The target is a pyridoxamine 5'-phosphate oxidase family protein from a Chloroflexota bacterium.

Target sequence: MIDWTEELLTQIEAFSRVALSYPGIDGYPVVLPLPLAFDRDKRCFTLPIPHQRPVPASMEQVSLTLLRYDEQMKGERYLLLYGHMTETGKDWTFTPSHVVLRQWRRRA

Starting nanobody, numbered sequentially along the chain: QVQLVESGGGLVQAGGSLRLSCAASGSISAFVLVGWYRQAPGKQRELVAAIIFDGTINYADSVKGRFTLSRDNAKNTVYLQMNSLKPEDTAVYYCNVLVFREYWGQGTQVTVSS

In silico complex, binder last:
């Protein structure tokens, strides 16, 4: 379970780039770049996925990687989340269940 | 699903060059991040250079201008060209691919003597 501290919420909101990853039905990974659209109160992400996307092998084995450039460290930082996605009207929603990896190192 | 094989490490004198290779068993064009990390004895693992999914290439400040990350999609291989090597670059270098989980190589030793 995720410990939804104010620190974590603030860290998520500092990211600028998002990659959605899931296993495709053909056995190969799918990676889709998306804008950051985090709902702090619902603890979920809106996924404006293109009208045509590779079919996922699972909606329950989905990962979301948040990336940002850290000006002070001159490097990339990322946060890897596991969770599931659900269809909500015209968009999809990613609901995280685990923080898998944090890269908060000063020297990137 | 993804297997990574590193090569190209070794012993080199300060000022010298090495080229590290990381061959992937799967397509690396479908990735969040592909790159190199390094770990010196008694130190934490640090990012050296990475290509992220939007084509951006980032380098640690300590290697900018000396190291060049590139890839050859036909060979499914990522390269790290290391020039003007310093004793401070001595470390085990790990290839890393991030998709929906992290994949790591076994590491290749780079030793730079003064």

All structures and outcomes here are computed predictions that have not been tested by experiment.

The first variant, F to S at position 31 in the binder's CDR1, is seemingly a weaker binder when modelled with the target. F31 only grazes the target's V31, and serine makes no lasting contact. Even this marginal hydrophobic cover may be worth something.

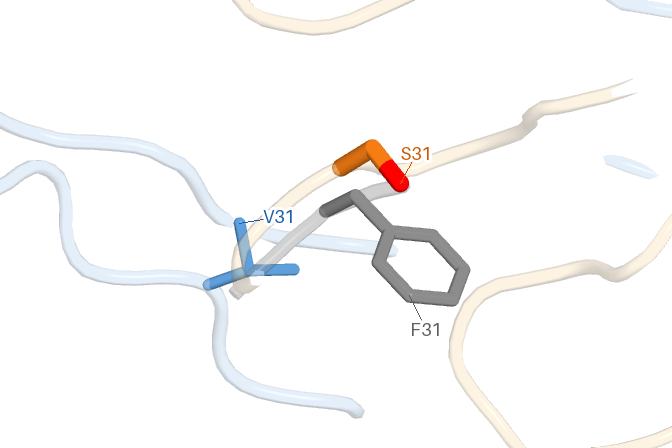
F to S at position 31 beside target V31, with the old side chain in gray, the new one in orange and target residues in blue. In every panel, a dashed line is a polar contact in that particular model; the text counts only contacts that most of the models share.

The variant with E to V at position 102, in CDR3, is predicted to engage the target less strongly than the starting design. The glutamate only brushes the target's Y78, yet with valine the model cannot place the binder reliably. So slight a contact does not explain the loss.

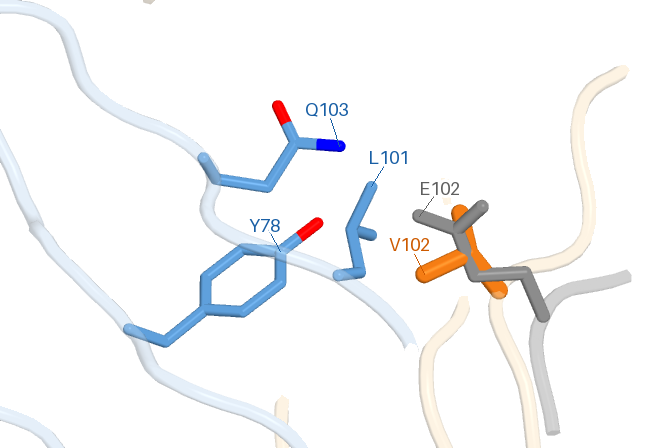
E to V at position 102, with target Y78, L101 and Q103.

Carrying F to A at position 100, also in CDR3, the binder is predicted to bind worse. F100 lies against the target's S21 and P29 and makes a backbone hydrogen bond to its Y82. Alanine gives no convincing pose, which suggests that the ring helps seat the loop.

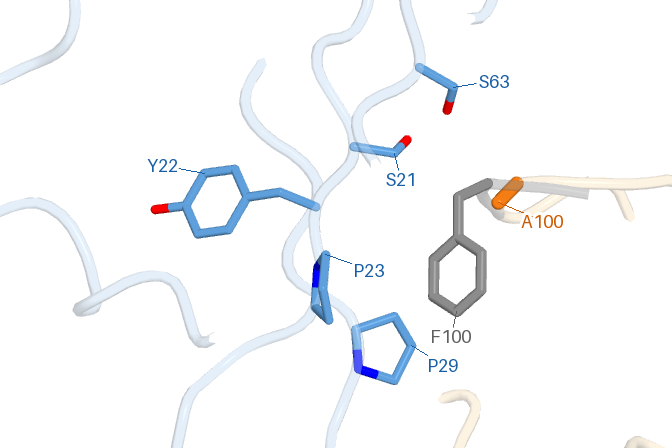
F to A at position 100, with target S21, Y22, P23, P29 and S63.

If V to L is made at position 34 in CDR1, the binder is expected to bind about equally well. Neither side chain has a persistent contact with the target, so the extra carbon apparently has little to offer. The valine stays.

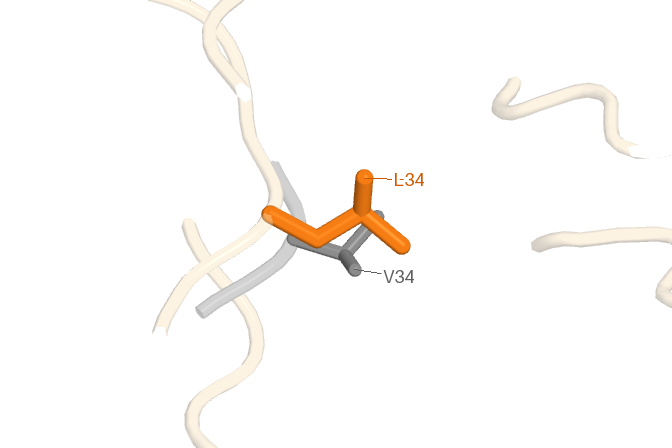
V to L at position 34, with no target residue near enough to show.

Modelled in the complex, the variant with L to V at position 98 in CDR3 is seemingly a stronger binder. Valine keeps leucine's contact with the target's Y78, while the binder's framework L47 gains one with target R77. The shorter hydrophobic side chain may let the surfaces settle together more comfortably. This becomes the best design so far, and the next variants build on it.

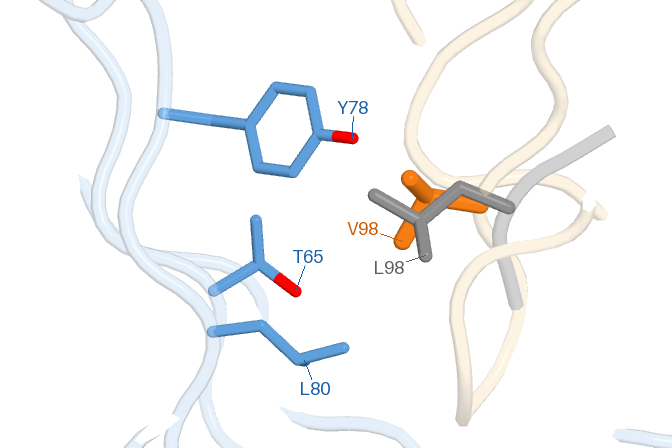
L to V at position 98, with target T65, Y78 and L80.

With R to S at position 101 in CDR3, the binder is predicted to engage the target about as strongly as the best design so far. Arginine rests against the target's Y82, whereas serine hydrogen-bonds to it. The binder's F100 meanwhile gives up target P23 for Q61, V62 and S63. These exchanges seem to cancel, and arginine is retained.

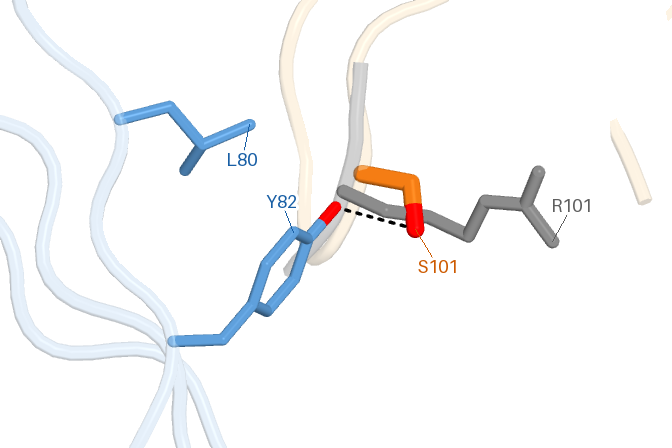
R to S at position 101, with target L80 and Y82.

Carrying L to F at position 33 in CDR1, the binder is expected to bind worse than the best design so far. Both residues meet the target's Y78, but the variant loses a contact between the binder's W104 and the target's W104. The rigid ring may fit less well here, while finding no new partner.

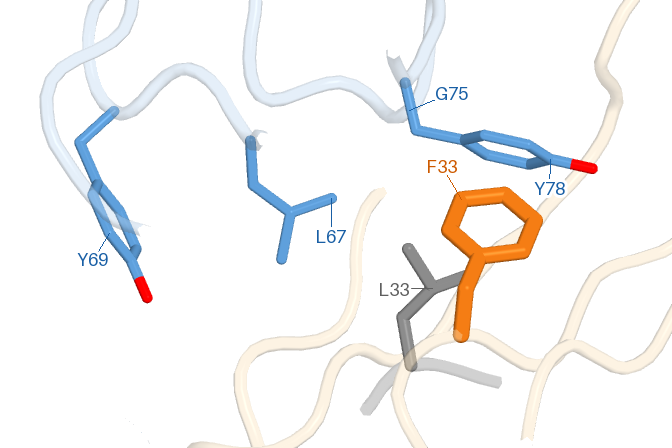
L to F at position 33, with target L67, Y69, G75 and Y78.

If N to D is made at position 58 in CDR2, predicted binding is far worse. Asparagine touches the target's Y69 and hydrogen-bonds to its backbone. Aspartate instead meets target K74 and bonds to the G75 backbone, and the pose shifts. New contacts form, but binder V32, R45 and L47 part from target L67, W104 and R77, respectively. Replacing the neutral amide with a charged group that cannot donate a hydrogen bond probably upsets the fit.

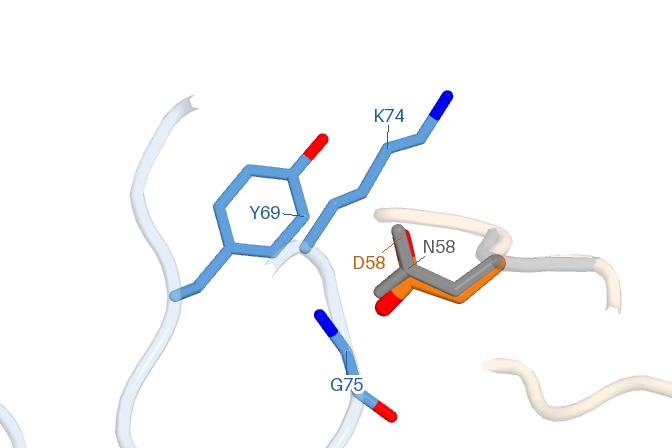
N to D at position 58, with target Y69, K74 and G75 and the old binder laid onto the new pose.

The variant with E to W at position 102 in CDR3 is, as modelled, a much weaker binder. In the best design so far, E102 does more than it did at the start: it hydrogen-bonds to the target's Y78, touches L80 and forms a salt bridge with target R102. Tryptophan adds bulk and removes the charge, and no reliable pose emerges.

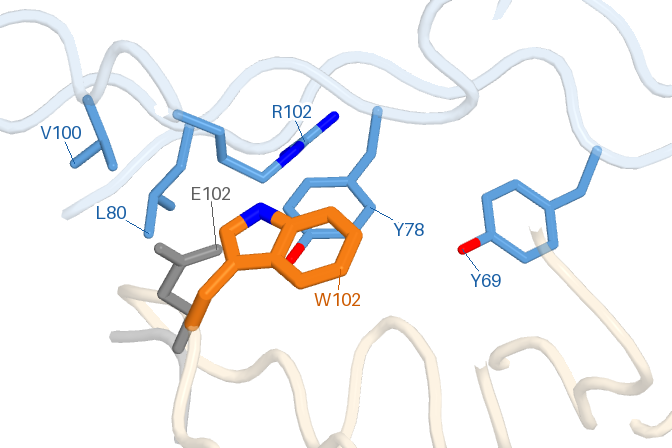
E to W at position 102, laid onto the earlier design's pose, with target Y69, Y78, L80 and R102.

With R to L at position 101 in CDR3, the binder is predicted to engage the target far less strongly. Arginine lies against the target's Y82, while leucine leaves the docking uncertain. Since serine is tolerated, the position seems to need polarity more than length or positive charge.

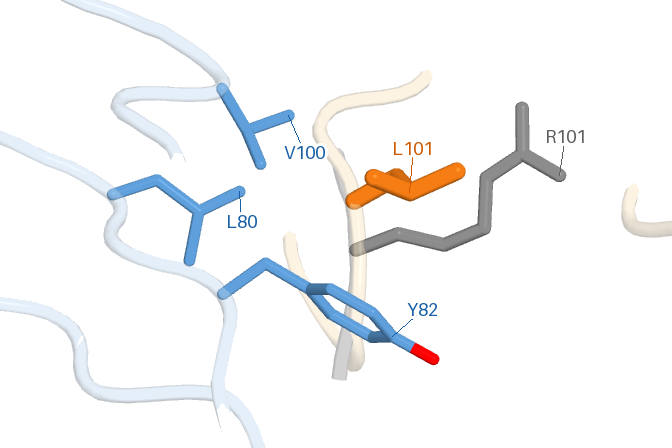
R to L at position 101, with target L80, Y82 and V100.

Carrying N to L at position 58 in CDR2, the binder is predicted to bind worse. Leucine contacts the target's Y69, M73 and W104 but cannot make asparagine's hydrogen bond to the Y69 backbone. Target W104 trades binder R45 and W104 for L33 and L47, and L47 leaves target R77. As with aspartate, new contacts apparently fail to make up for the amide.

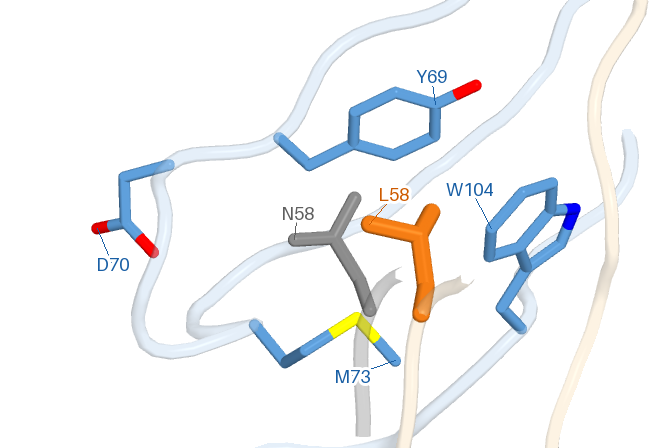
N to L at position 58, with target Y69, D70, M73 and W104.

If Y to W is made at position 59 in CDR2, the binder is expected to bind worse. Tyrosine just reaches the target's M73, and tryptophan just reaches K74. The pose shifts, bringing binder I52 and N58 to target E76 but separating binder L47 from target R77. The larger ring seems to disturb the arrangement without gaining a real foothold.

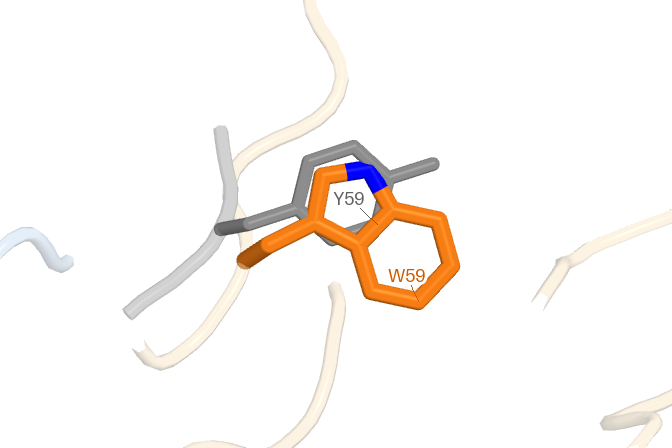
Y to W at position 59, with no target residue near enough to show.

Modelled with the target, the variant with L to P at position 33 in CDR1 appears to be a much weaker binder. Leucine sits against the target's Y78, and with proline no dependable complex is found. Proline shortens the hydrophobic reach and may distort the backbone beside the binder's V32, itself a contact residue.

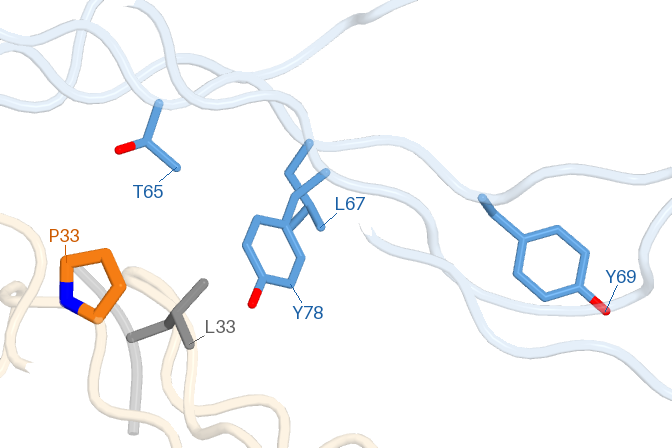
L to P at position 33, with target T65, L67, Y69 and Y78.

The substitution E to V at position 102, now on the design carrying V98, is predicted to weaken engagement greatly. Valine can replace neither the hydrogen bond to target Y78 nor the salt bridge to target R102, and the pose is again unresolved. With both small and large hydrophobic residues faring badly, the carboxylate is probably what matters.

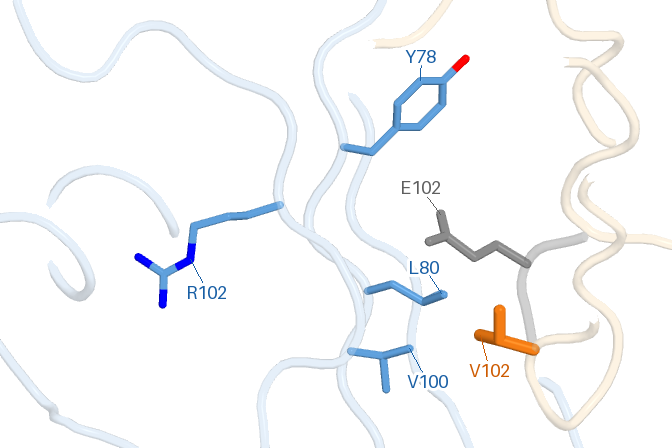
E to V at position 102, with target Y78, L80, V100 and R102.

Carrying V to A at position 99 in CDR3, the binder is predicted to bind better than the best design so far. Alanine keeps the contact with the target's P29, but the backbone hydrogen bond moves from target S21 to S63 as the pose shifts. Binder V2 gains target Y28 and P29, and F31 also reaches P29. In exchange, binder V32 leaves target V31 and L67, and R45 leaves target W104. The smaller side chain plausibly lets the binder lean in around P29, and the substitution is carried forward.

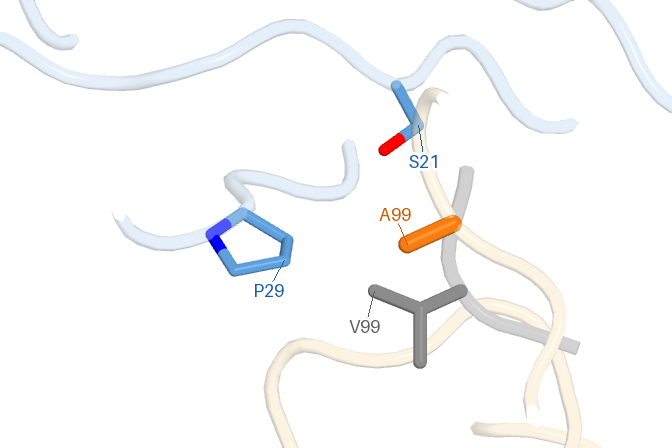
V to A at position 99, with target S21 and P29.

If F to Y is made at position 100 in CDR3, predicted binding is worse. Both rings contact the target's S21, Y22, P23, P29 and Q61, and both residues keep a backbone hydrogen bond to S21. The only loss is between binder E102 and target L80. The contacts say little about why, though the hydroxyl may be costly to bury without a partner.

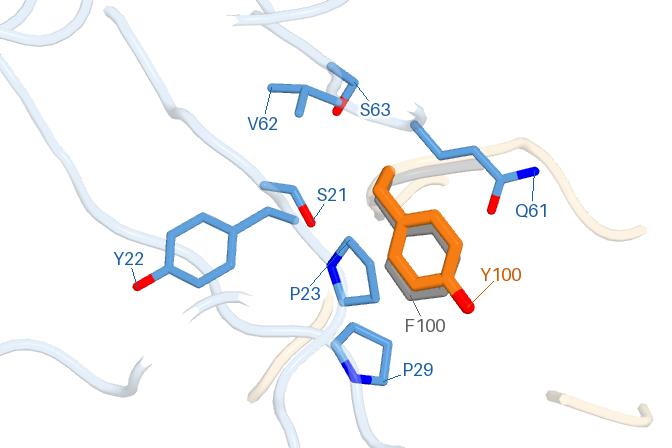
F to Y at position 100, with target S21, Y22, P23, P29 and Q61.

The variant with I to A at position 52 in CDR2 is seemingly a stronger binder in the modelled complex. Isoleucine rests on the target's L67, which alanine hardly reaches, and binder E102 loses target L80. However, binder T56 regains the hydrogen bond to target R17 seen at the start, and framework A60 meets target W104. Less bulk may allow CDR2 to seat better. This becomes the best design so far.

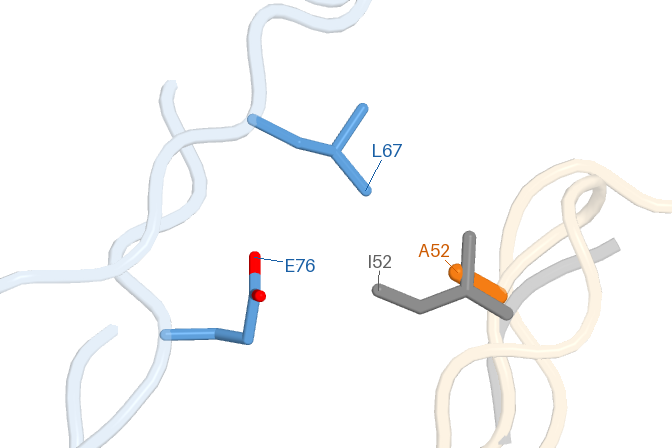
I to A at position 52, with target L67 and E76.

With R to P at position 101 in CDR3, the binder is predicted to engage the target far less strongly. Arginine by now only skims the target's Y82, and proline holds no contact. Binder V32 regains target V31, but V2 loses target Y28 and T56 loses its bond to target R17. Like leucine, proline removes the polar side chain, and it may also bend the loop.

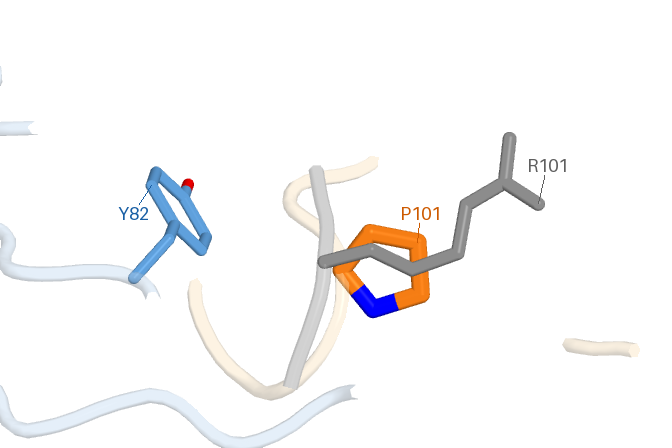
R to P at position 101, with target Y82.

The best design overall combines L to V at position 98, V to A at position 99 and I to A at position 52. It is predicted to bind far better than the starting design, with a confidently modelled interface.

Final sequence: QVQLVESGGGLVQAGGSLRLSCAASGSISAFVLVGWYRQAPGKQRELVAAIAFDGTINYADSVKGRFTLSRDNAKNTVYLQMNSLKPEDTAVYYCNVVAFREYWGQGTQVTVSS

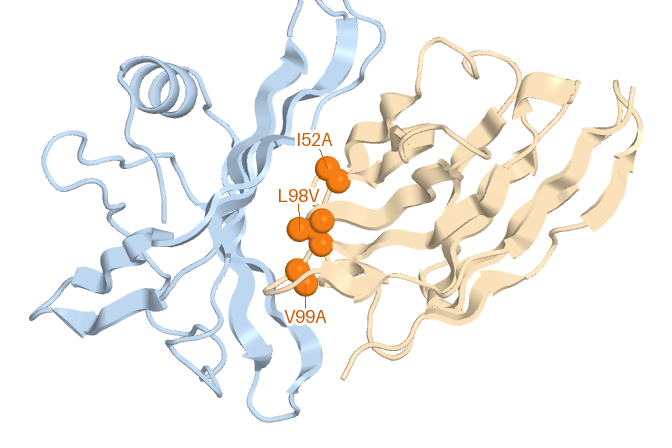
The final complex, with the target in pale blue, the binder in pale orange and the side chains that differ from the start as orange spheres.

The predictions favor a binder that covers the target's strands with closely fitting hydrophobic side chains. In CDR3, that means phenylalanine at 100 against target S21, Y22, P23, P29 and Q61, with small residues before it: valine at 98 on target L80 and alanine at 99 on P29. Backbone hydrogen bonds from binder 99 and 100 to target S63 and S21 hold this stretch. Binder V2 and F31 also cover target P29, L33 meets Y78, and V32 and F53 share the patch around A19, with alanine preferred at 52. Binder L47, A50, N58 and A60 surround target W104.

The target's arginines call for acidic and polar partners: binder E102 and Y37 for R102, and D54 and T56 for R17, although only E102 among these is tested by substitution. The models also prefer a polar residue at binder position 101 and asparagine at 58, which ends up against target E76 and W104. They disfavor hydrophobic replacements at 58, 101 and 102, aspartate at 58, proline at 33 or 101, losing the ring at 31 or 100, and larger aromatic residues at 33, 59 or 100.